Interviewer: The target is a substrate-binding domain-containing protein from Thiomicrorhabdus, with this sequence: MVIVNPSVQAEDIDAQTLGRIYAMQIKNWNDGQPVRVFTFPSNSKVHHQFVISKMKIQPHQLERLWNRLIFTGTGRTPTVVKNVQEMLQKVKSTPGAIGYVTDSDVTSDVKVLVIGK

The starting binder is a nanobody, numbered sequentially along its chain: EVQLVESGGGLVQAGGSLRLSCAASGFTVSDNPLYWYRQAPGKEREWVAAIFRDGDTLYADSVKGRFTISRDNSKNTVYLQMNSLKPEDTAVYYCNVLRLLGRPRQKQYWGQGTQVTVSS

Here is the predicted structure of the unmutated complex.
């Protein structure tokens, strides 16, 4: 499940838009609020399942994009969280935040964002 | 039945103060995060403030330091104290609760809103 801070007005986005957000190509929500991107480590199972199922791309494609940003020193990559508790806390406390958890980890402190086709 | 009823809006001059109330029924305010949103004419609804189950609060940058969200659990009511009001704060203010119906299912409930008008 994709989750967002309650300050995020969007209730749904398509998979292409989600991919652009995680590729750091979309910097602001439609209302002008900055997007703050959180992710699990790239080698984790939850990250791989998220990238394949929700963004419809291969994890190595996303990693290449992020490595390019690091190499050039000119862009930001997503903030890496170490576990589900940190993901939930960061998304809860950060205006404009987007992250992901499994269905069973969803709480009322974060808003589910529906991902369309 | 979940209901949210906002009150306390009105006309105020710039620099003034208002206190909004959101009376809740059908759920306990301390068990759910509650939010204030606002919508100015011709604009999209924007988030203003949150109070979480543990009592933590969060504010939009545009209101930080001027607005305070709080709750009174004995009255099942959430408040928005608005100080140093500006004409840009003119909007309909909505109370909102996000409820977890069963993981991962959520539902938002909205009040009907209360008008705040800030004159120069």
């Amino acid at each position: 499940m994709v989750i967002v801070n309650p300050s995020v007005q969007a209730e749904d986005i398509d998979a292409q838009t989600l991919g652009r957000i995680y590729a750091m190509q979309i910097k602001n929500w439609n209302d002008g609020q900055p997007v703050r991107v959180f992710t699990f480590p790239s080698n984790s199972k939850v990250h791989h399942q998220f990238v394949i199922s929700k963004m419809k791309i291969q994890p190595h494609q996303l990693e290449r994009l992020w490595n390019r940003l690091i190499f050039t020193g000119t862009g930001r990559t997503p903030t890496v969280v170490k576990n589900v508790q940190e993901m939930l806390q960061k998304v809860k406390s950060t205006p404009g935040a987007i992250g992901y958890v499994t269905d069973s980890d969803v709480t009322s402190d974060v808003k589910v964002l529906v991902i369309g086709k | 039945e979940v209901q949210l009823v906002e009150s306390g809006g009105g006309l105020v001059q710039a620099g003034g103060s208002l206190r909004l109330s959101c009376a809740a029924s059908g759920f306990t305010v301390s068990d759910n995060p509650l939010y204030w949103y606002r919508q100015a004419p011709g604009k999209e609804r924007e988030w203003v403030a949150a109070i979480f189950r543990d009592g933590d609060t969060l504010y939009a940058d545009s209101v930080k330091g001027r607005f305070t969200i709080s709750r009174d659990n004995s009255k099942n009511t959430v408040y928005l104290q608005m100080n140093s009001l500006k004409p840009e704060d003119t909007a309909v203010y909505y109370c909102n609760v996000l409820r977890l119906l069963g993981r991962p299912r959520q539902k938002q409930y909205w009040g009907q809103g209360t008008q705040v008008t800030v004159s120069s």

Designer: All structures and binding effects discussed here are computed predictions, not measurements.

Interviewer: Would lysine in place of Leu100, in the binder's CDR3, be a step backward?

Designer: Yes, predicted binding worsens sharply. Leu100 rests against the target's Thr107, and with lysine the binder has no reliable modelled placement. A flexible, charged side chain may be a poor substitute for that nonpolar contact.

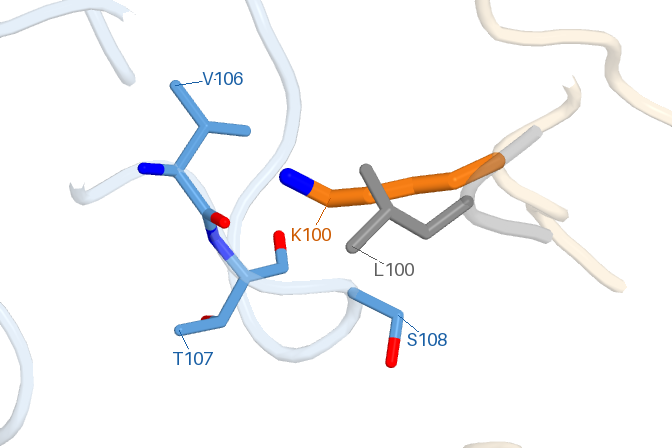
Lysine in place of Leu100, overlaid on the earlier pose near target Val106, Thr107 and Ser108, with the old side chain gray, the new one orange and target residues blue. Only one of the repeated predictions is pictured each time, with dashes for its possible hydrogen bonds; only those that persist from model to model count as bonds in the text.

Interviewer: Does valine in place of Leu100 give a stronger or weaker binder than the starting design?

Designer: Much weaker, by prediction, and again the binding geometry is uncertain. Valine is nonpolar but shorter and branched nearer the backbone, so leucine's reach toward the target's Thr107 probably matters too.

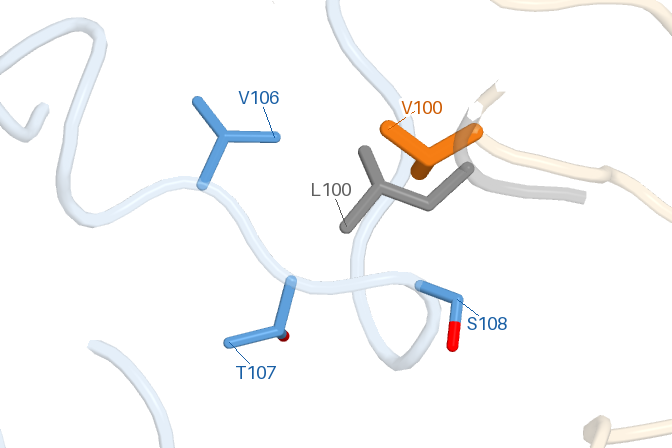
Valine in place of Leu100, overlaid on the earlier pose near target Val106, Thr107 and Ser108.

Interviewer: Is valine in place of Pro33, in CDR1, tolerated without loss of affinity?

Designer: No, much of the predicted affinity is lost. Pro33 lies against the target's Ser108, while the variant finds no convincing pose. Valine's branches may crowd that target loop.

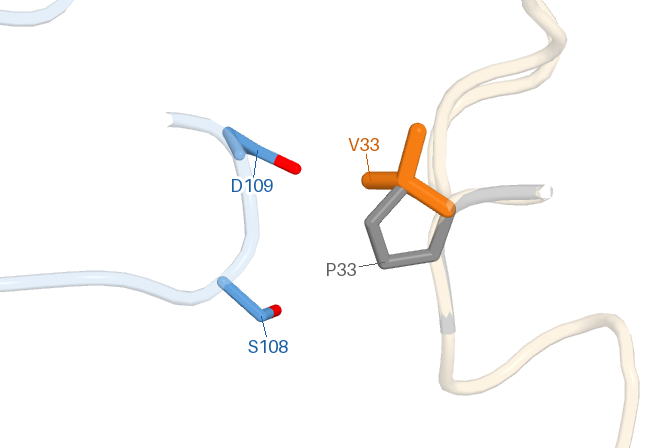
Valine in place of Pro33, overlaid on the earlier pose near target Ser108 and Asp109.

Interviewer: Would tyrosine in place of Arg53, in CDR2, set the binder back?

Designer: Yes, modelled binding worsens. Arg53 forms a salt bridge with the target's Asp109. Tyrosine still touches that aspartate but has no positive charge to pair with it, which likely explains the loss.

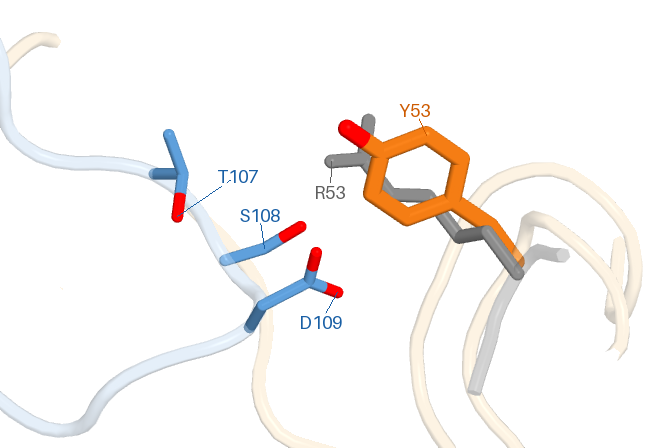
Tyrosine in place of Arg53, with target Thr107, Ser108 and Asp109.

Interviewer: With glycine in place of Leu98, in CDR3, is binding stronger or weaker?

Designer: Far weaker, the prediction says. Leu98 leans on the target's Lys111, whose long hydrocarbon stem can suit a nonpolar neighbour. With glycine, no dependable pose emerges. Removing the side chain presumably leaves a gap and may loosen CDR3.

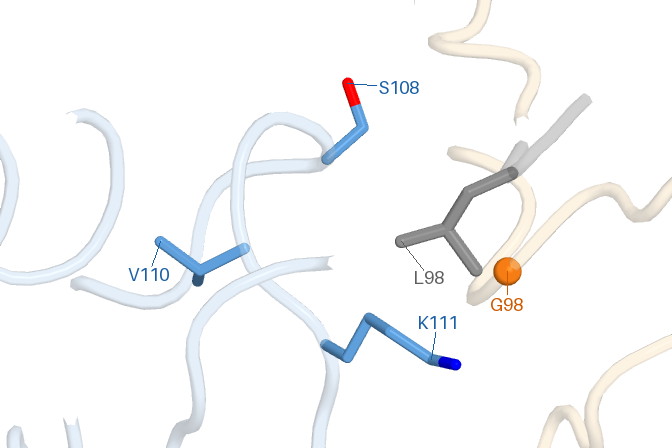
Glycine in place of Leu98, with target Ser108, Val110 and Lys111.

Interviewer: Can CDR3 take lysine in place of Pro104 without losing affinity?

Designer: Not in this design, where predicted affinity falls steeply. Pro104 nestles against the target's Met1, Asp103 and Val106. The variant cannot be placed with confidence, so there are no new contacts to show why.

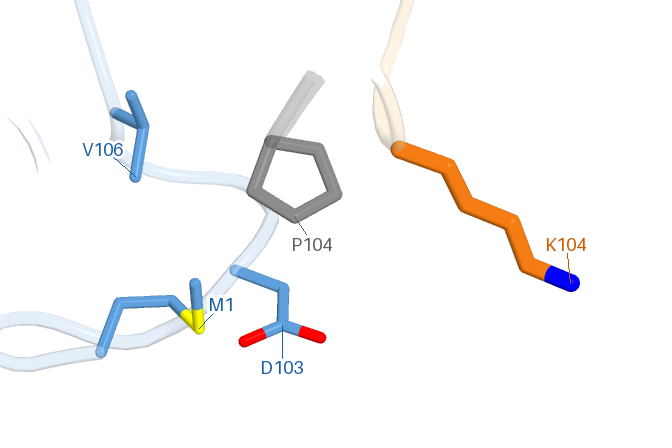
Lysine in place of Pro104, overlaid on the earlier pose near target Met1, Asp103 and Val106.

Interviewer: Would leucine in place of Gln106, also in CDR3, be a step backward?

Designer: Yes, a large one in the prediction, leaving the pose unresolved. The binder's Gln106 hydrogen-bonds to the target backbone at Thr107, Val110 and Val112, and also lies against Val112. Glutamine's amide can both donate and accept hydrogen bonds. Leucine's side chain does neither, so it probably leaves those backbone groups without a partner.

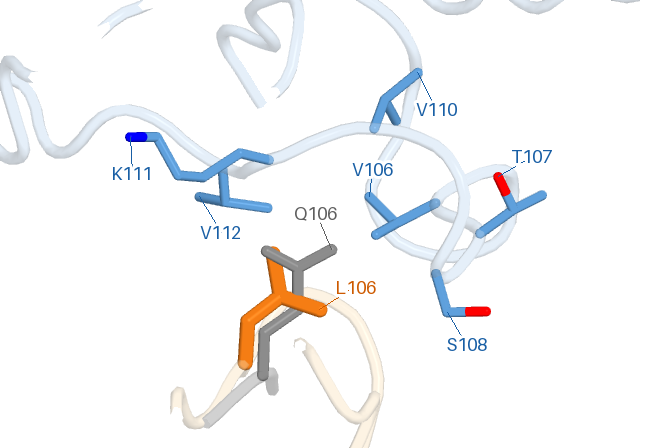
Leucine in place of Gln106, overlaid on the earlier pose beside the target stretch from Val106 to Val112.

Interviewer: Is the variant with glutamine in place of Leu100 stronger or weaker?

Designer: It is predicted to be weaker, though less drastically than with lysine or valine. Leucine's contact with the target's Thr107 gives way to a hydrogen bond with the backbone of Ser108. That bond apparently cannot repay the lost nonpolar fit, and the starting design remains the current lead.

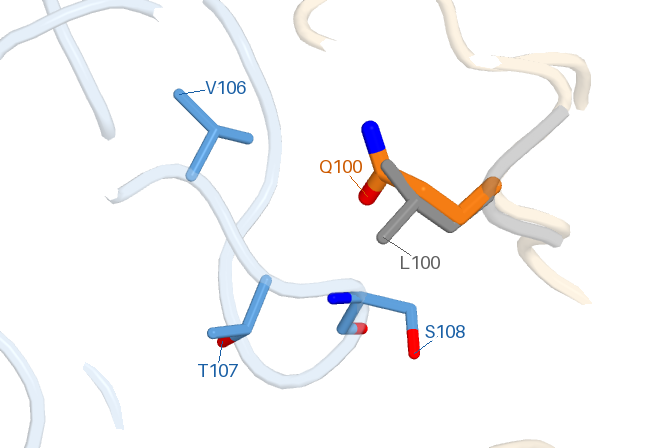
Glutamine in place of Leu100, with target Val106, Thr107 and Ser108.

Interviewer: Is glycine in place of Pro33 tolerated?

Designer: Yes, and predicted affinity even improves greatly, making this variant the current lead. Where proline pressed on the target's Ser108, glycine only grazes Ser108 and Asp109. The gains appear nearby: the binder's Tyr35 hydrogen-bonds to the backbone of Ser108, while its Arg53 meets Thr107 and uses its own backbone to hydrogen-bond with Asp109. Removing the ring seems to let the target loop settle closer, which would also fit the result with valine.

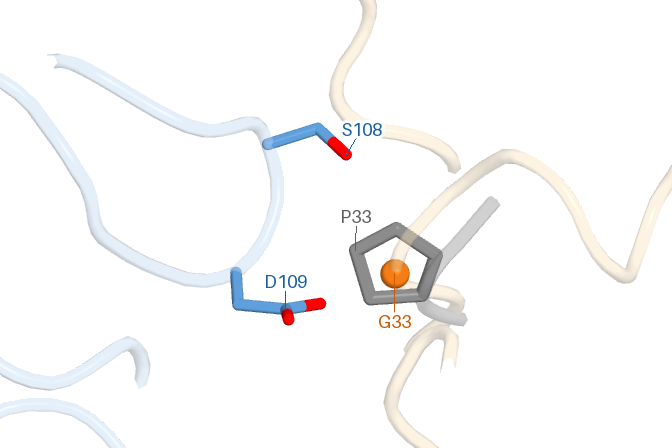
Glycine in place of Pro33, with target Ser108 and Asp109.

Interviewer: Keeping that glycine, would isoleucine in place of Arg103, in CDR3, be a setback?

Designer: Yes, computed binding worsens. Arg103 touches the target's Ser104 and hydrogen-bonds to the backbone of Ser104 and Val106, where a helix ends. Isoleucine keeps the touch but loses the bonds. Backbone carbonyls at a helix end often welcome a positively charged donor, which may be why arginine suits this spot.

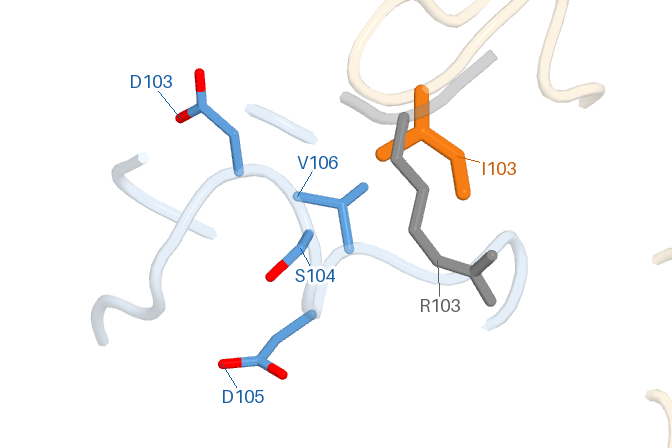
Isoleucine in place of Arg103, with target Asp103, Ser104, Asp105 and Val106.

Interviewer: Does glutamate in place of Asp31, in CDR1, make the binder stronger or weaker than the current lead?

Designer: Neither, the two are predicted to be about on par. Both side chains hardly reach the target's Ser108, so lengthening this peripheral acid seems to matter little. Asp31 stays.

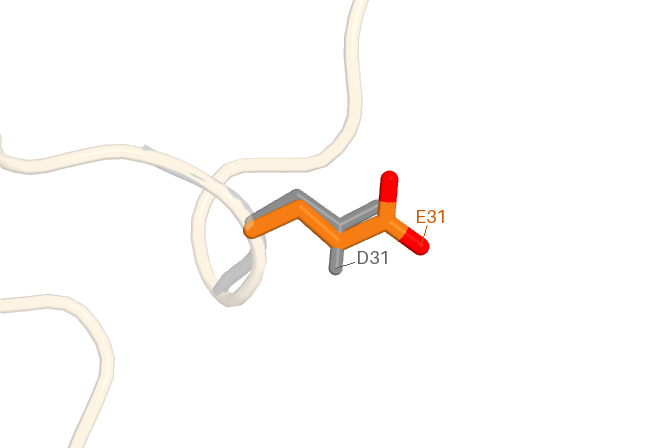
Glutamate in place of Asp31, with no target residue close enough to be drawn.

Interviewer: Is affinity preserved with arginine in place of Phe52, in CDR2?

Designer: No, the predicted loss is large. Phe52 lies against the target's Pro6, Lys92 and Asp109. Arginine instead hydrogen-bonds to the backbone of Lys92 and touches Ser93. The binder's framework picks up contacts with the target's Gln9 and Pro95, but Tyr35 loses its bond to Ser108, Arg45 its bond to Gln9, and Arg53 its contact with Thr107. Without the flat ring, the binder appears to shift into a poorer fit.

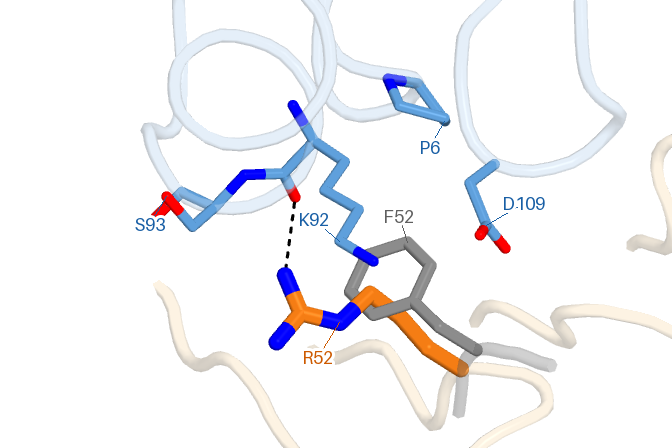
Arginine in place of Phe52, with target Pro6, Lys92, Ser93 and Asp109.

Interviewer: Would glutamine in place of Gly33 be a step backward?

Designer: Yes, modelled binding worsens severely. Glutamine makes real contact with the target's Asp109, which glycine only skims. However, the binder's Arg53 stops nestling against Thr107 and Asp109 and loses its backbone hydrogen bond to Asp109. Taken with proline and valine, this suggests that a side chain here obstructs better interactions.

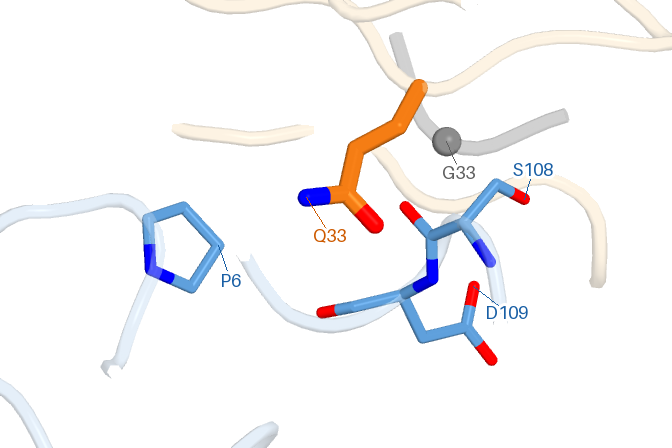
Glutamine in place of Gly33, with target Pro6, Ser108 and Asp109.

Interviewer: Does phenylalanine in place of Leu98 give a stronger or weaker binder?

Designer: Stronger, according to the prediction, so it joins Gly33 in the current lead. Leucine was touching the target's Ser108 and Lys111. Phenylalanine keeps Lys111 and trades Ser108 for Pro6 and Val110, while the binder's Tyr35 gains a hydrogen bond to the backbone of Asp109. The binder's Phe52 gives up contact with Pro6, and its Pro104 with Val106. The larger ring probably fills this mostly nonpolar space better, consistent with the heavy cost of glycine here.

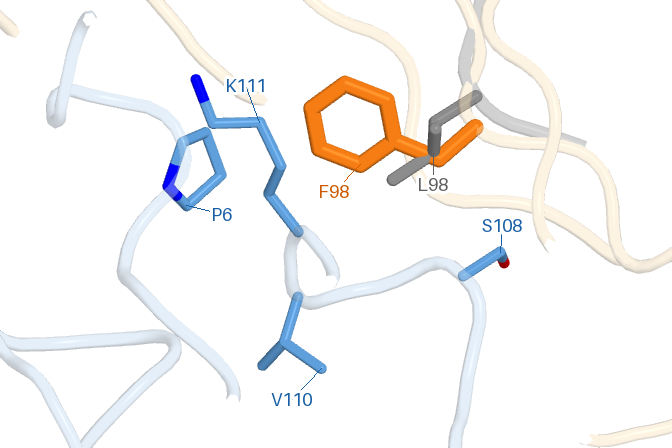
Phenylalanine in place of Leu98, with target Pro6, Ser108, Val110 and Lys111.

Interviewer: Does that design tolerate leucine in place of Phe52?

Designer: No, predicted affinity drops a long way. Leucine keeps contact with the target's Lys92 but not Asp109. The binder's Gly33 loses a backbone hydrogen bond to Ser108, and Tyr35 loses its bonds to Ser108 and Asp109. Added contacts with the target's Gln9, Pro95 and Val106 do not compensate. Since arginine also disturbs Tyr35, the aromatic ring may help hold this whole region in position.

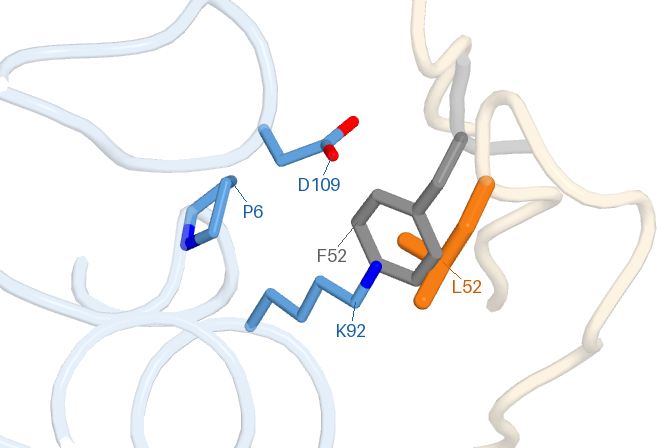
Leucine in place of Phe52, with target Pro6, Lys92 and Asp109.

Interviewer: Would lysine in place of Pro104 be a step backward now that Gly33 and Phe98 are present?

Designer: No, more like standing still in the prediction, so proline stays. Lysine only brushes the target's Met1 and Asp103, where proline sits snugly. The binder's Arg103 loses its hold on Ser104 and Val106, while Phe98 gains contact with Ser108. The contacts don't fully explain the even result. The same edit was very costly in the starting design, so perhaps the improved interface depends less on this part of CDR3.

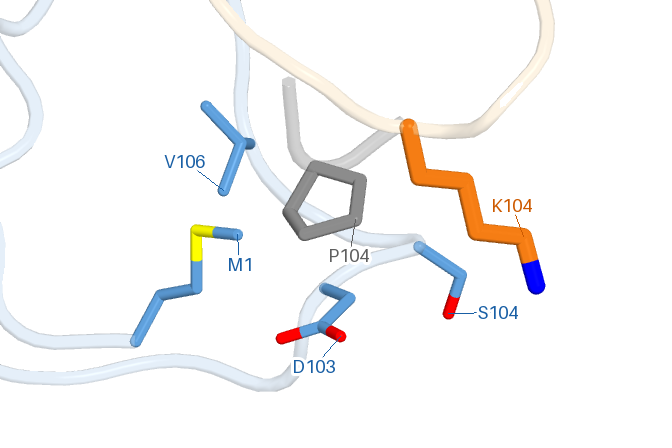
Lysine in place of Pro104, with target Met1, Asp103, Ser104 and Val106.

Interviewer: Is tyrosine in place of Arg103 stronger or weaker than the current lead?

Designer: Weaker, as modelled. Like isoleucine, tyrosine touches the target's Ser104 but drops the hydrogen bonds to the backbone of Ser104 and Val106. Its hydroxyl apparently cannot stand in for arginine's charged tip.

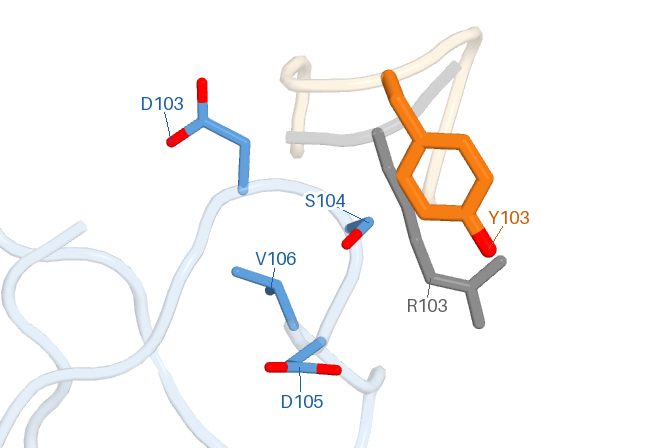
Tyrosine in place of Arg103, with target Asp103, Ser104, Asp105 and Val106.

Interviewer: Which design comes out best overall?

Designer: The one with glycine in place of Pro33 and phenylalanine in place of Leu98. It is predicted to bind far better than the starting design, with a confidently modelled interface.

Its sequence is: EVQLVESGGGLVQAGGSLRLSCAASGFTVSDNGLYWYRQAPGKEREWVAAIFRDGDTLYADSVKGRFTISRDNSKNTVYLQMNSLKPEDTAVYYCNVFRLLGRPRQKQYWGQGTQVTVSS

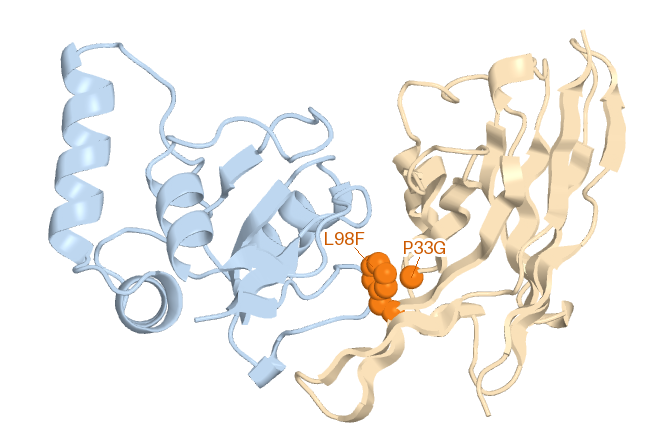
The whole final complex, with the target pale blue, the binder pale orange and the side chains that differ from the start as orange spheres.

Interviewer: What does this target want from a binder?

Designer: The predictions favor a close fit to the target loop from Val106 to Val112, with hydrogen bonds to its backbone. On the binder, that means glycine at 33 to leave room, Tyr35 to bond with Ser108 and Asp109, and Gln106 to bond with Thr107, Val110 and Val112. Arginine is favored at 53, opposite the target's Asp109, and at 103, facing the backbone of Ser104 and Val106.

They also favor well-shaped nonpolar side chains: phenylalanine at 98 against the target's Pro6, Val110 and Lys111, phenylalanine at 52 against Lys92 and Asp109, and leucine at 100 against Val106 and Thr107. Other modelled contacts are untested by edits, including the binder's Asp54 salt bridge to Lys92 and its framework residues Tyr37, Arg45 and Trp47 along the target loop from Pro6 to Gln9.

The predictions argue against adding a side chain at binder position 33, removing the ring at 52, emptying 98, shortening 100 or making it polar, and giving up the polar groups at 53, 103 and 106. Position 31 accepts either acid, while the cost of lysine at 104 depends on the rest of the design.